# Nanobody mutants against a relaxase domain protein

The target is a relaxase/mobilization nuclease domain-containing protein from the Terrabacteria group.

Target sequence: MPILDEKGRPKLRDSYLLDTLECGESSFAMACLIANRKYGKNGGREDVKAHHYIISFDPKDAVENGLTMERAQALGLQFCKENFPGHPAIVCTHPDGHNSAGNIHVHIVIGSLRVRTVERQPFMDKPCDWEAGKKHRCT

Starting nanobody, numbered sequentially along the chain: EVQLVESGGGLVQPGRSLTLSCAASGFKVSWWSVGWYRQAPGKQRELVAAIHRFARLGADSVKGRFTISRDNAKNSIYLQMNSLRPEDTALYYCAARDLDTPRFYWGQGTQVTVSS

The predicted pose of the binder on its target:
Amino acid sequence: MPILDEKGRPKLRDSYLLDTLECGESSFAMACLIANRKYGKNGGREDVKAHHYIISFDPKDAVENGLTMERAQALGLQFCKENFPGHPAIVCTHPDGHNSAGNIHVHIVIGSLRVRTVERQPFMDKPCDWEAGKKHRCT
Amino acid sequence: EVQLVESGGGLVQPGRSLTLSCAASGFKVSWWSVGWYRQAPGKQRELVAAIHRFARLGADSVKGRFTISRDNAKNSIYLQMNSLRPEDTALYYCAARDLDTPRFYWGQGTQVTVSS
């Protein structure tokens, strides 16, 4: 639930971190649209256009292990870089409710198309796992 | 040698529940990032849920229905799957990654089929 100001409007940016990956100078939404157009994909209603993930933390462990908004955001970014290299991504960390360390959540949205050919990693078995214009596959 | 052995799959009706188990050997489940992936026929393999230290990651598509857990004493991880839907039909893989390398270790998978 967002914190509201005295006029009942959400207090945006009050307690969240936001970063993008592989979006260049574009917003995440624009980077995904550019990729869809460039590679001629995601035009169908049944096409998976993005992947959505949430990182949550055990409140007891988070307090005892020194969880901060910055550390949580870093984990979200690391997840994207390691599992979806070359994909546009947006990662947002915010408290769930009122800025409690035990309530931190990370929201991750990853565009389904890779926009940059990436260096092959040990988990990649086929050219489509690292080539630009292809969708993510786990091997 | 790292090994991951899944169990608990089967044929179930929509709306029912299953618990998947993964017994790990060759490492401690508390040391590494561990989790569950699934692959439906004709689909790409996708990450469903994972545990890394005190962080739990879950795909939004299973939010509120699937819960990952870890038992350090039994060196095992579990996936509690509630309110199963036909779209959850897939081969489910237990997976682990050493924090210092980009290598994934995979089990052979356990089939979950949700059908009337």

All structures and binding outcomes here are predictions, with no experimental measurements behind them.

## F54L/G58E

Q: What does F54L/G58E do in the binder's CDR2?

A: F54L/G58E is computed to be unfavorable. Binder F54 lies against target F57, D61, A62, N65 and L67, and forms a backbone hydrogen bond with target D58. Leucine keeps only the N65 contact, while binder E58 preserves a backbone bond to target I54. Lost packing is a plausible cause, though the mutations are not separated.

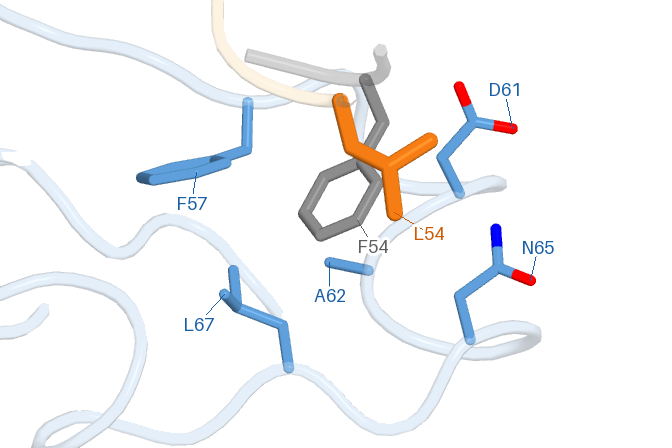
F54L, with the old side chain gray, the new one orange, and target F57, D61, A62, N65 and L67 blue. Here and below, any dashes link polar atoms that lie close in one sampled model; the text counts only contacts that most of the models share.

## G58Y

Q: How does tyrosine fare at binder position 58?

A: G58Y is computed to be favorable and becomes the current lead. The backbone bond to target I54 persists, while hydrogen bonds from binder L47 to target Y53 and binder F54 to target D58 disappear. These contacts do not explain the gain.

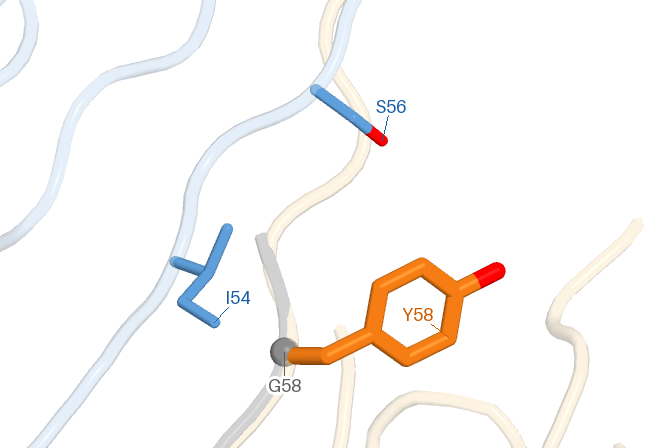
G58Y beside target I54 and S56.

## R56L

Q: What happens when binder R56 becomes leucine?

A: The computed effect of R56L is unfavorable. Both residues pair with target S56 through the backbone, so the difference may lie in arginine's charge or flexibility.

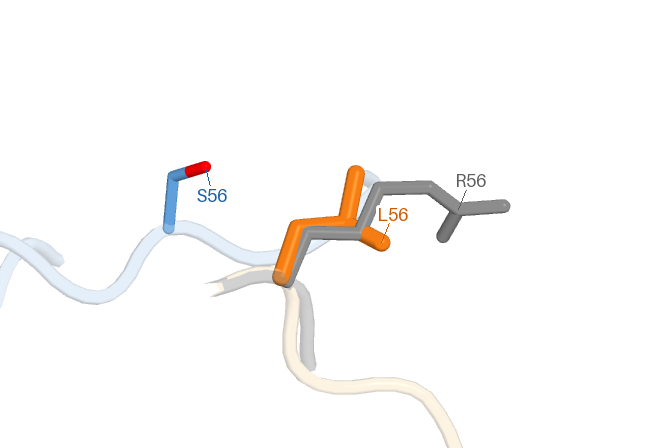
R56L beside target S56.

## F54Y/L57W

Q: How do larger aromatics fare at binder positions 54 and 57?

A: F54Y/L57W is computed to be strongly unfavorable, and the mutant cannot be placed reliably on the target. In the current lead, L57 nestles against target Y53, I55 and F79. Tryptophan may overfill that hydrophobic patch, or the added hydroxyl at binder position 54 may fit poorly.

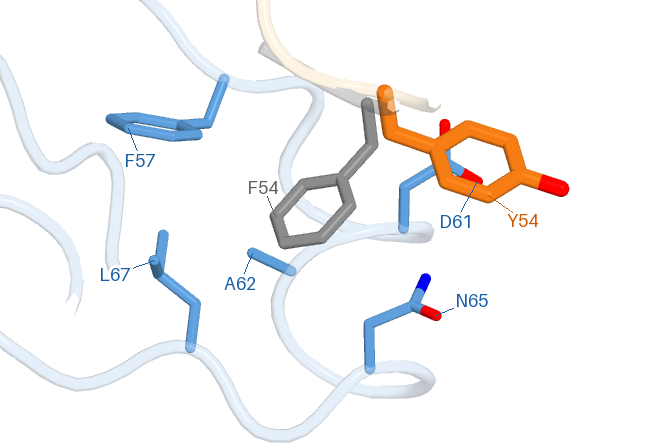
F54Y laid onto the earlier design's pose, with target F57, D61, A62, N65 and L67.

## P102I/F104Y

Q: What does P102I/F104Y do in the binder's CDR3?

A: P102I/F104Y is computed to be about neutral and is not carried forward. Binder residue 102 shifts its contact from target P122 to F123. Binder Y104 keeps the ring against target F123 and adds a hydrogen bond to target N83, showing that an extra bond need not improve a design.

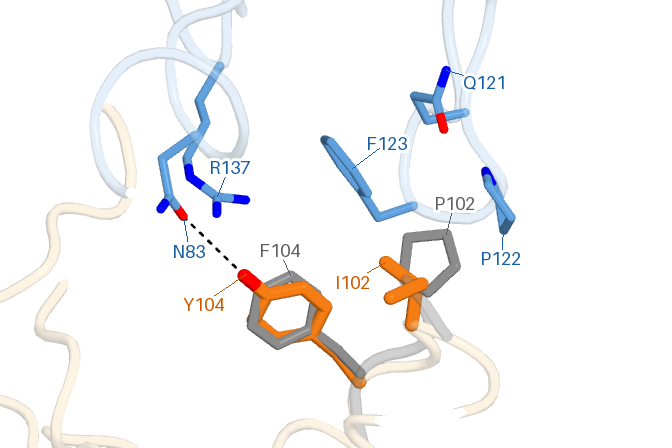
F104Y and P102I with target N83, P122 and F123.

## R56H/R97E

Q: What follows from replacing binder R56 with histidine and R97 with glutamate?

A: For R56H/R97E, the computed result is strongly unfavorable. Binder H56 retains the backbone pairing with target S56 and adds another hydrogen bond to it. Binder R97's salt bridge to target E82 is lost, and E97 only grazes target F123. Charge reversal near E82 may contribute, as may the change at 56.

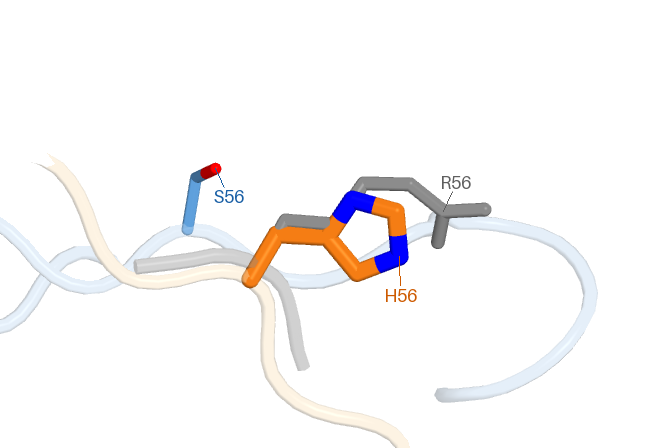
R56H beside target S56.

## F54L/Y58F

Q: How does F54L/Y58F compare with the current lead?

A: F54L/Y58F is computed to be strongly unfavorable. Binder L54 touches target D61 and N65 but loses the hydrophobic F57 and L67. Binder F58 keeps the backbone bond to target I54. Leucine again covers less than phenylalanine, though removing the hydroxyl at 58 could also matter.

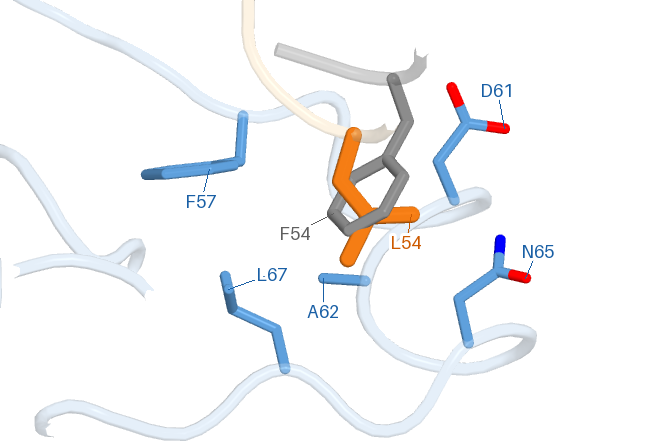
F54L with target F57, D61, A62, N65 and L67.

## R56I/L57Y

Q: What do isoleucine and tyrosine do at binder positions 56 and 57?

A: The computed outcome for R56I/L57Y is strongly unfavorable, with no dependable bound model. The original residues pair with target S56 and cover target Y53, I55 and F79. Tyrosine may be too bulky there, but either mutation could be responsible.

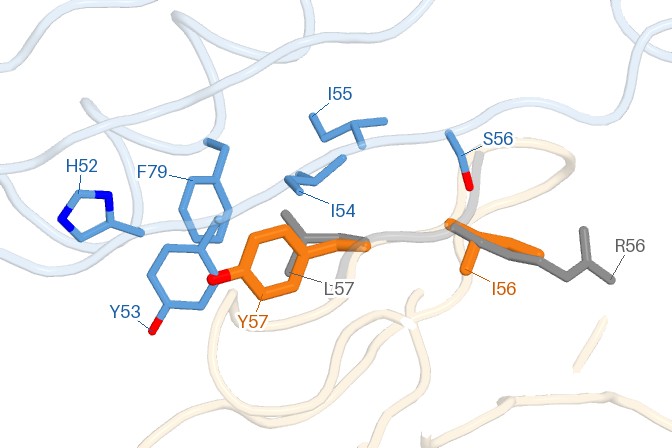
L57Y and R56I laid onto the earlier design's pose, with target Y53, I55, S56 and F79.

## A55T

Q: What happens when binder A55 becomes threonine?

A: A55T is computed to be strongly unfavorable, leaving the binding mode uncertain. Alanine's methyl group rests against target F57. That spot may not accommodate a polar, beta-branched side chain.

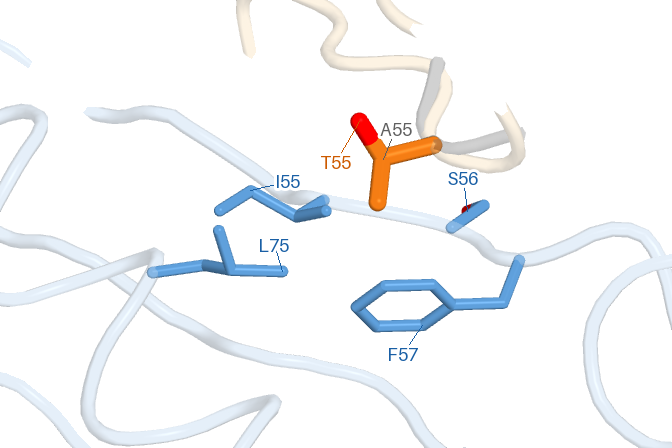
A55T with target I55, S56, F57 and L75.

## H52R/P102G

Q: How does the binder respond to H52R in CDR2 with P102G in CDR3?

A: Computed to be favorable, H52R/P102G joins G58Y in the current lead. Binder H52 only brushes target L75, whereas R52 forms a salt bridge with E82 on a target helix. Binder R97 gives up its own bridge to E82 and settles against target F123, while binder Q44 gains contact with target T139.

Binder G102 trades proline's packing against target P122 for glancing contacts with P122 and F123. The new salt bridge may explain the gain, but so might a freer CDR3.

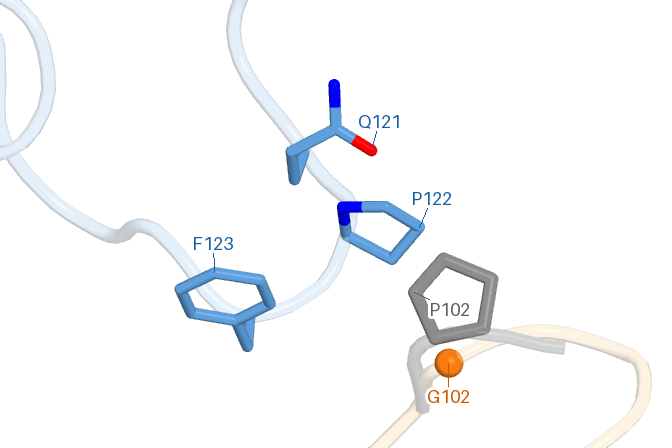
P102G with target Q121, P122 and F123.

## R56I/L57Y with H52R/P102G

Q: How does R56I/L57Y fare in this background?

A: R56I/L57Y is again computed to be strongly unfavorable. No reliable complex emerges, so the fate of the contacts with target Y53, I55, S56 and F79 is unknown.

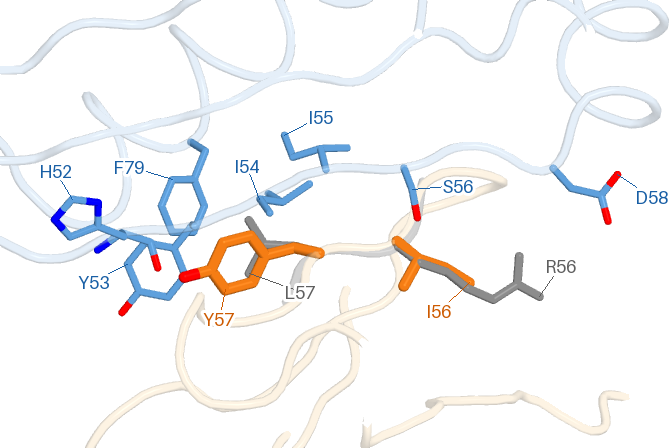
L57Y and R56I laid onto the earlier design's pose, with target Y53, I55, S56, D58 and F79.

## R56I

Q: What does the binder mutation R56I do alone?

A: By itself, R56I is computed to be strongly unfavorable, so the paired results cannot be pinned on L57Y. The backbone bond to target S56 survives and does not explain the loss. One inference is that a positive side chain suits the nearby acidic target D58, although no salt bridge is modelled.

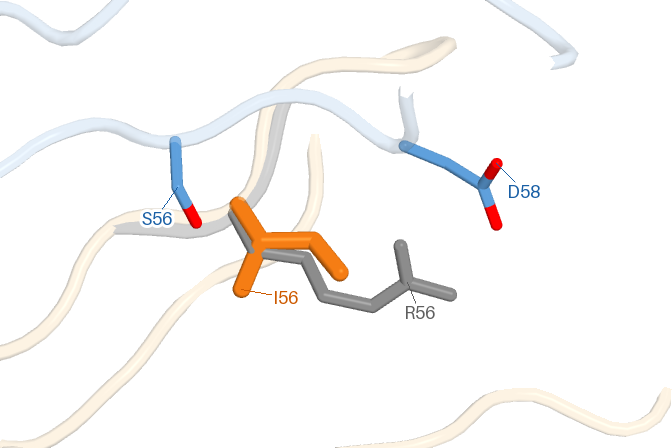
R56I beside target S56 and D58.

## F54L/R56N

Q: What happens with leucine at binder position 54 and asparagine at 56?

A: The computed effect of F54L/R56N is strongly unfavorable, and the mutant's placement is unresolved. In the current lead, F54 touches target D61 and N65 while R56 pairs with target S56. Losing the ring, the charge or both may be the cause.

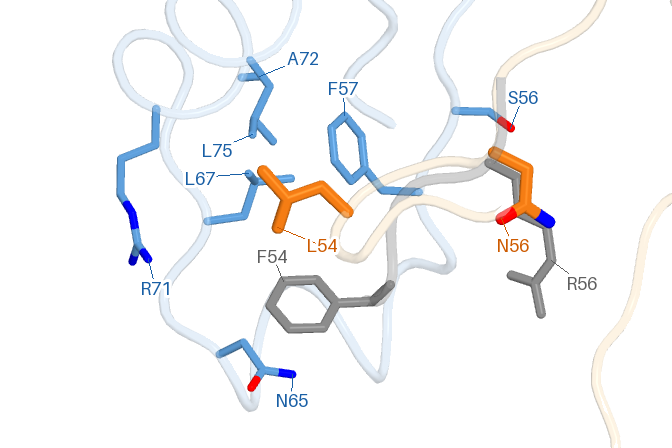
F54L and R56N laid onto the earlier design's pose, with target S56, F57, N65 and L67.

## R56I/L99S

Q: How does R56I fare alongside L99S in the binder's CDR3?

A: R56I/L99S is computed to be unfavorable. Binder I56 keeps the backbone bond to target S56, and neither residue at binder position 99 contacts the target consistently. Elsewhere, binder R52 loses its salt bridge to target E82, and binder Q44 leaves target T139. Mutations can thus disturb contacts beyond their own positions.

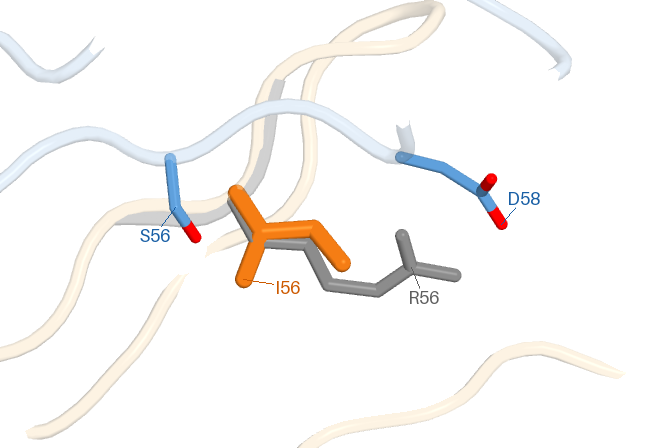
R56I with target S56 and D58.

## R53D/R56K

Q: What happens when binder R53 becomes aspartate and R56 becomes lysine?

A: R53D/R56K is computed to be favorable, and both mutations enter the current lead. Binder R53 only skims target L75, and D53 has no lasting contact. Binder K56 keeps both the positive charge and the backbone bond to target S56. Binder W106 takes over contact with target T139 from binder Q44, which also loses a hydrogen bond to the backbone of target R137. Lysine fits the proposed charge preference, but neither mutation can be credited alone.

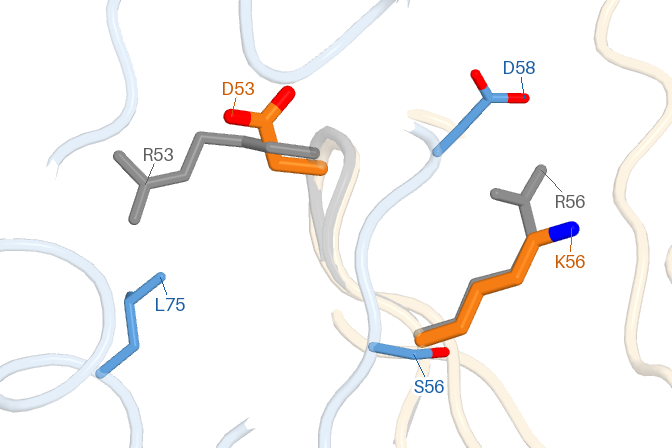
R56K and R53D with target S56, D58 and L75.

## R52L/A55M

Q: How do leucine at binder position 52 and methionine at 55 fare?

A: For R52L/A55M, the computed outcome is strongly unfavorable. Binder L52 loses the salt bridge to target E82 and finds no steady partner. Binder M55 reaches target I55 and L75 as well as F57, and binder Q44 gains contact with target R137. The added packing may not offset the lost bridge, or methionine may itself crowd the site.

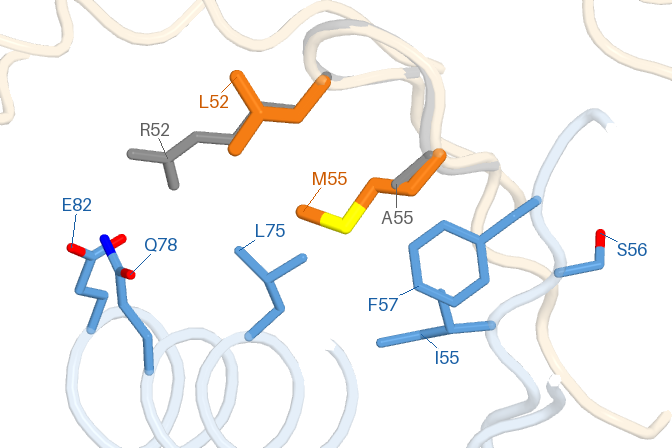
A55M and R52L with target I55, F57, L75 and E82.

## F54T/K56H

Q: What does F54T/K56H do to the current lead?

A: F54T/K56H is computed to be unfavorable. Binder T54 touches and hydrogen-bonds to target D61 but gives up F57, A62, N65 and L67. Binder H56 keeps the backbone bond to target S56. Binder Q44 regains its bond to target R137, while binder W106 leaves target T139. Reduced packing and histidine's mostly neutral state are both plausible causes.

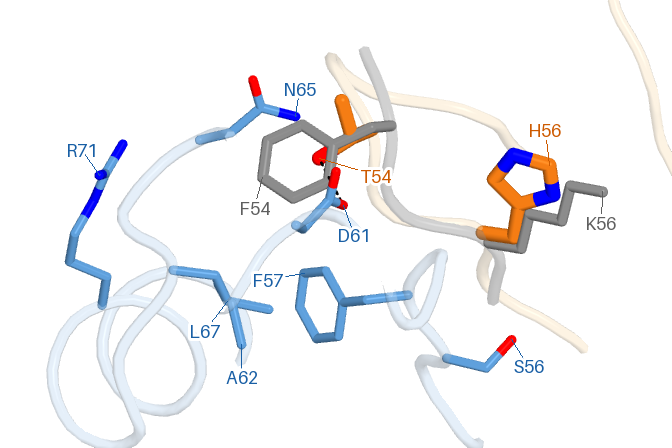
F54T and K56H with target S56, F57, D61, A62, N65 and L67.

## H52R/R53D/R56K/G58Y/P102G

The best design in the series carries these five mutations. Together they are computed to be strongly favorable relative to the start, and the interface is modelled with confidence.

Final sequence: EVQLVESGGGLVQPGRSLTLSCAASGFKVSWWSVGWYRQAPGKQRELVAAIRDFAKLYADSVKGRFTISRDNAKNSIYLQMNSLRPEDTALYYCAARDLDTGRFYWGQGTQVTVSS

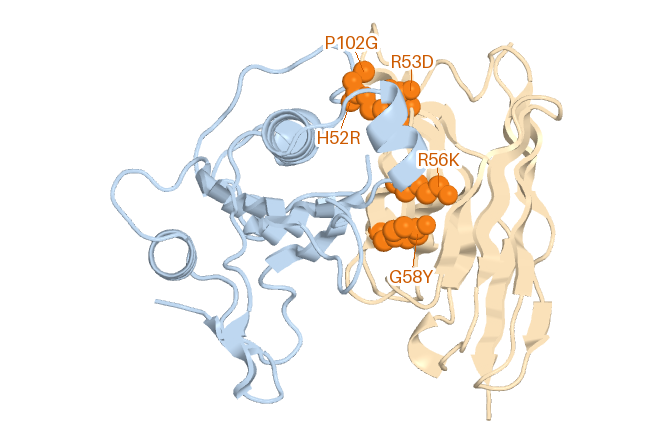
The whole final complex, with the target pale blue, the binder pale orange, and side chains that differ from the start as orange spheres.

## What this target wants from a binder

The predictions favor a binder whose backbone at positions 56, 58 and 60 pairs with the target strand at S56, I54 and H52. Side chains still matter along this stretch: lysine or arginine is preferred at binder position 56, and tyrosine over glycine at 58.

Around that pairing, the models favor closely fitted hydrophobic groups. Binder F54 spans target F57, D61, A62, N65 and L67, the small binder A55 meets target F57, and binder L47 and L57 cover target Y53 and F79. They also favor an arginine bridging to target E82. Binder R52 fills that role in the best design, while binder R97 hydrogen-bonds to target N83 and the E82 backbone. The binder's framework residues Y37, R45 and W106 add packing around target C138.

The predictions argue most directly against threonine at binder position 55 and leucine or isoleucine at 56. On the weaker evidence of paired mutations, they also discourage replacing binder F54, putting large aromatics at 57, and removing the arginine that reaches target E82.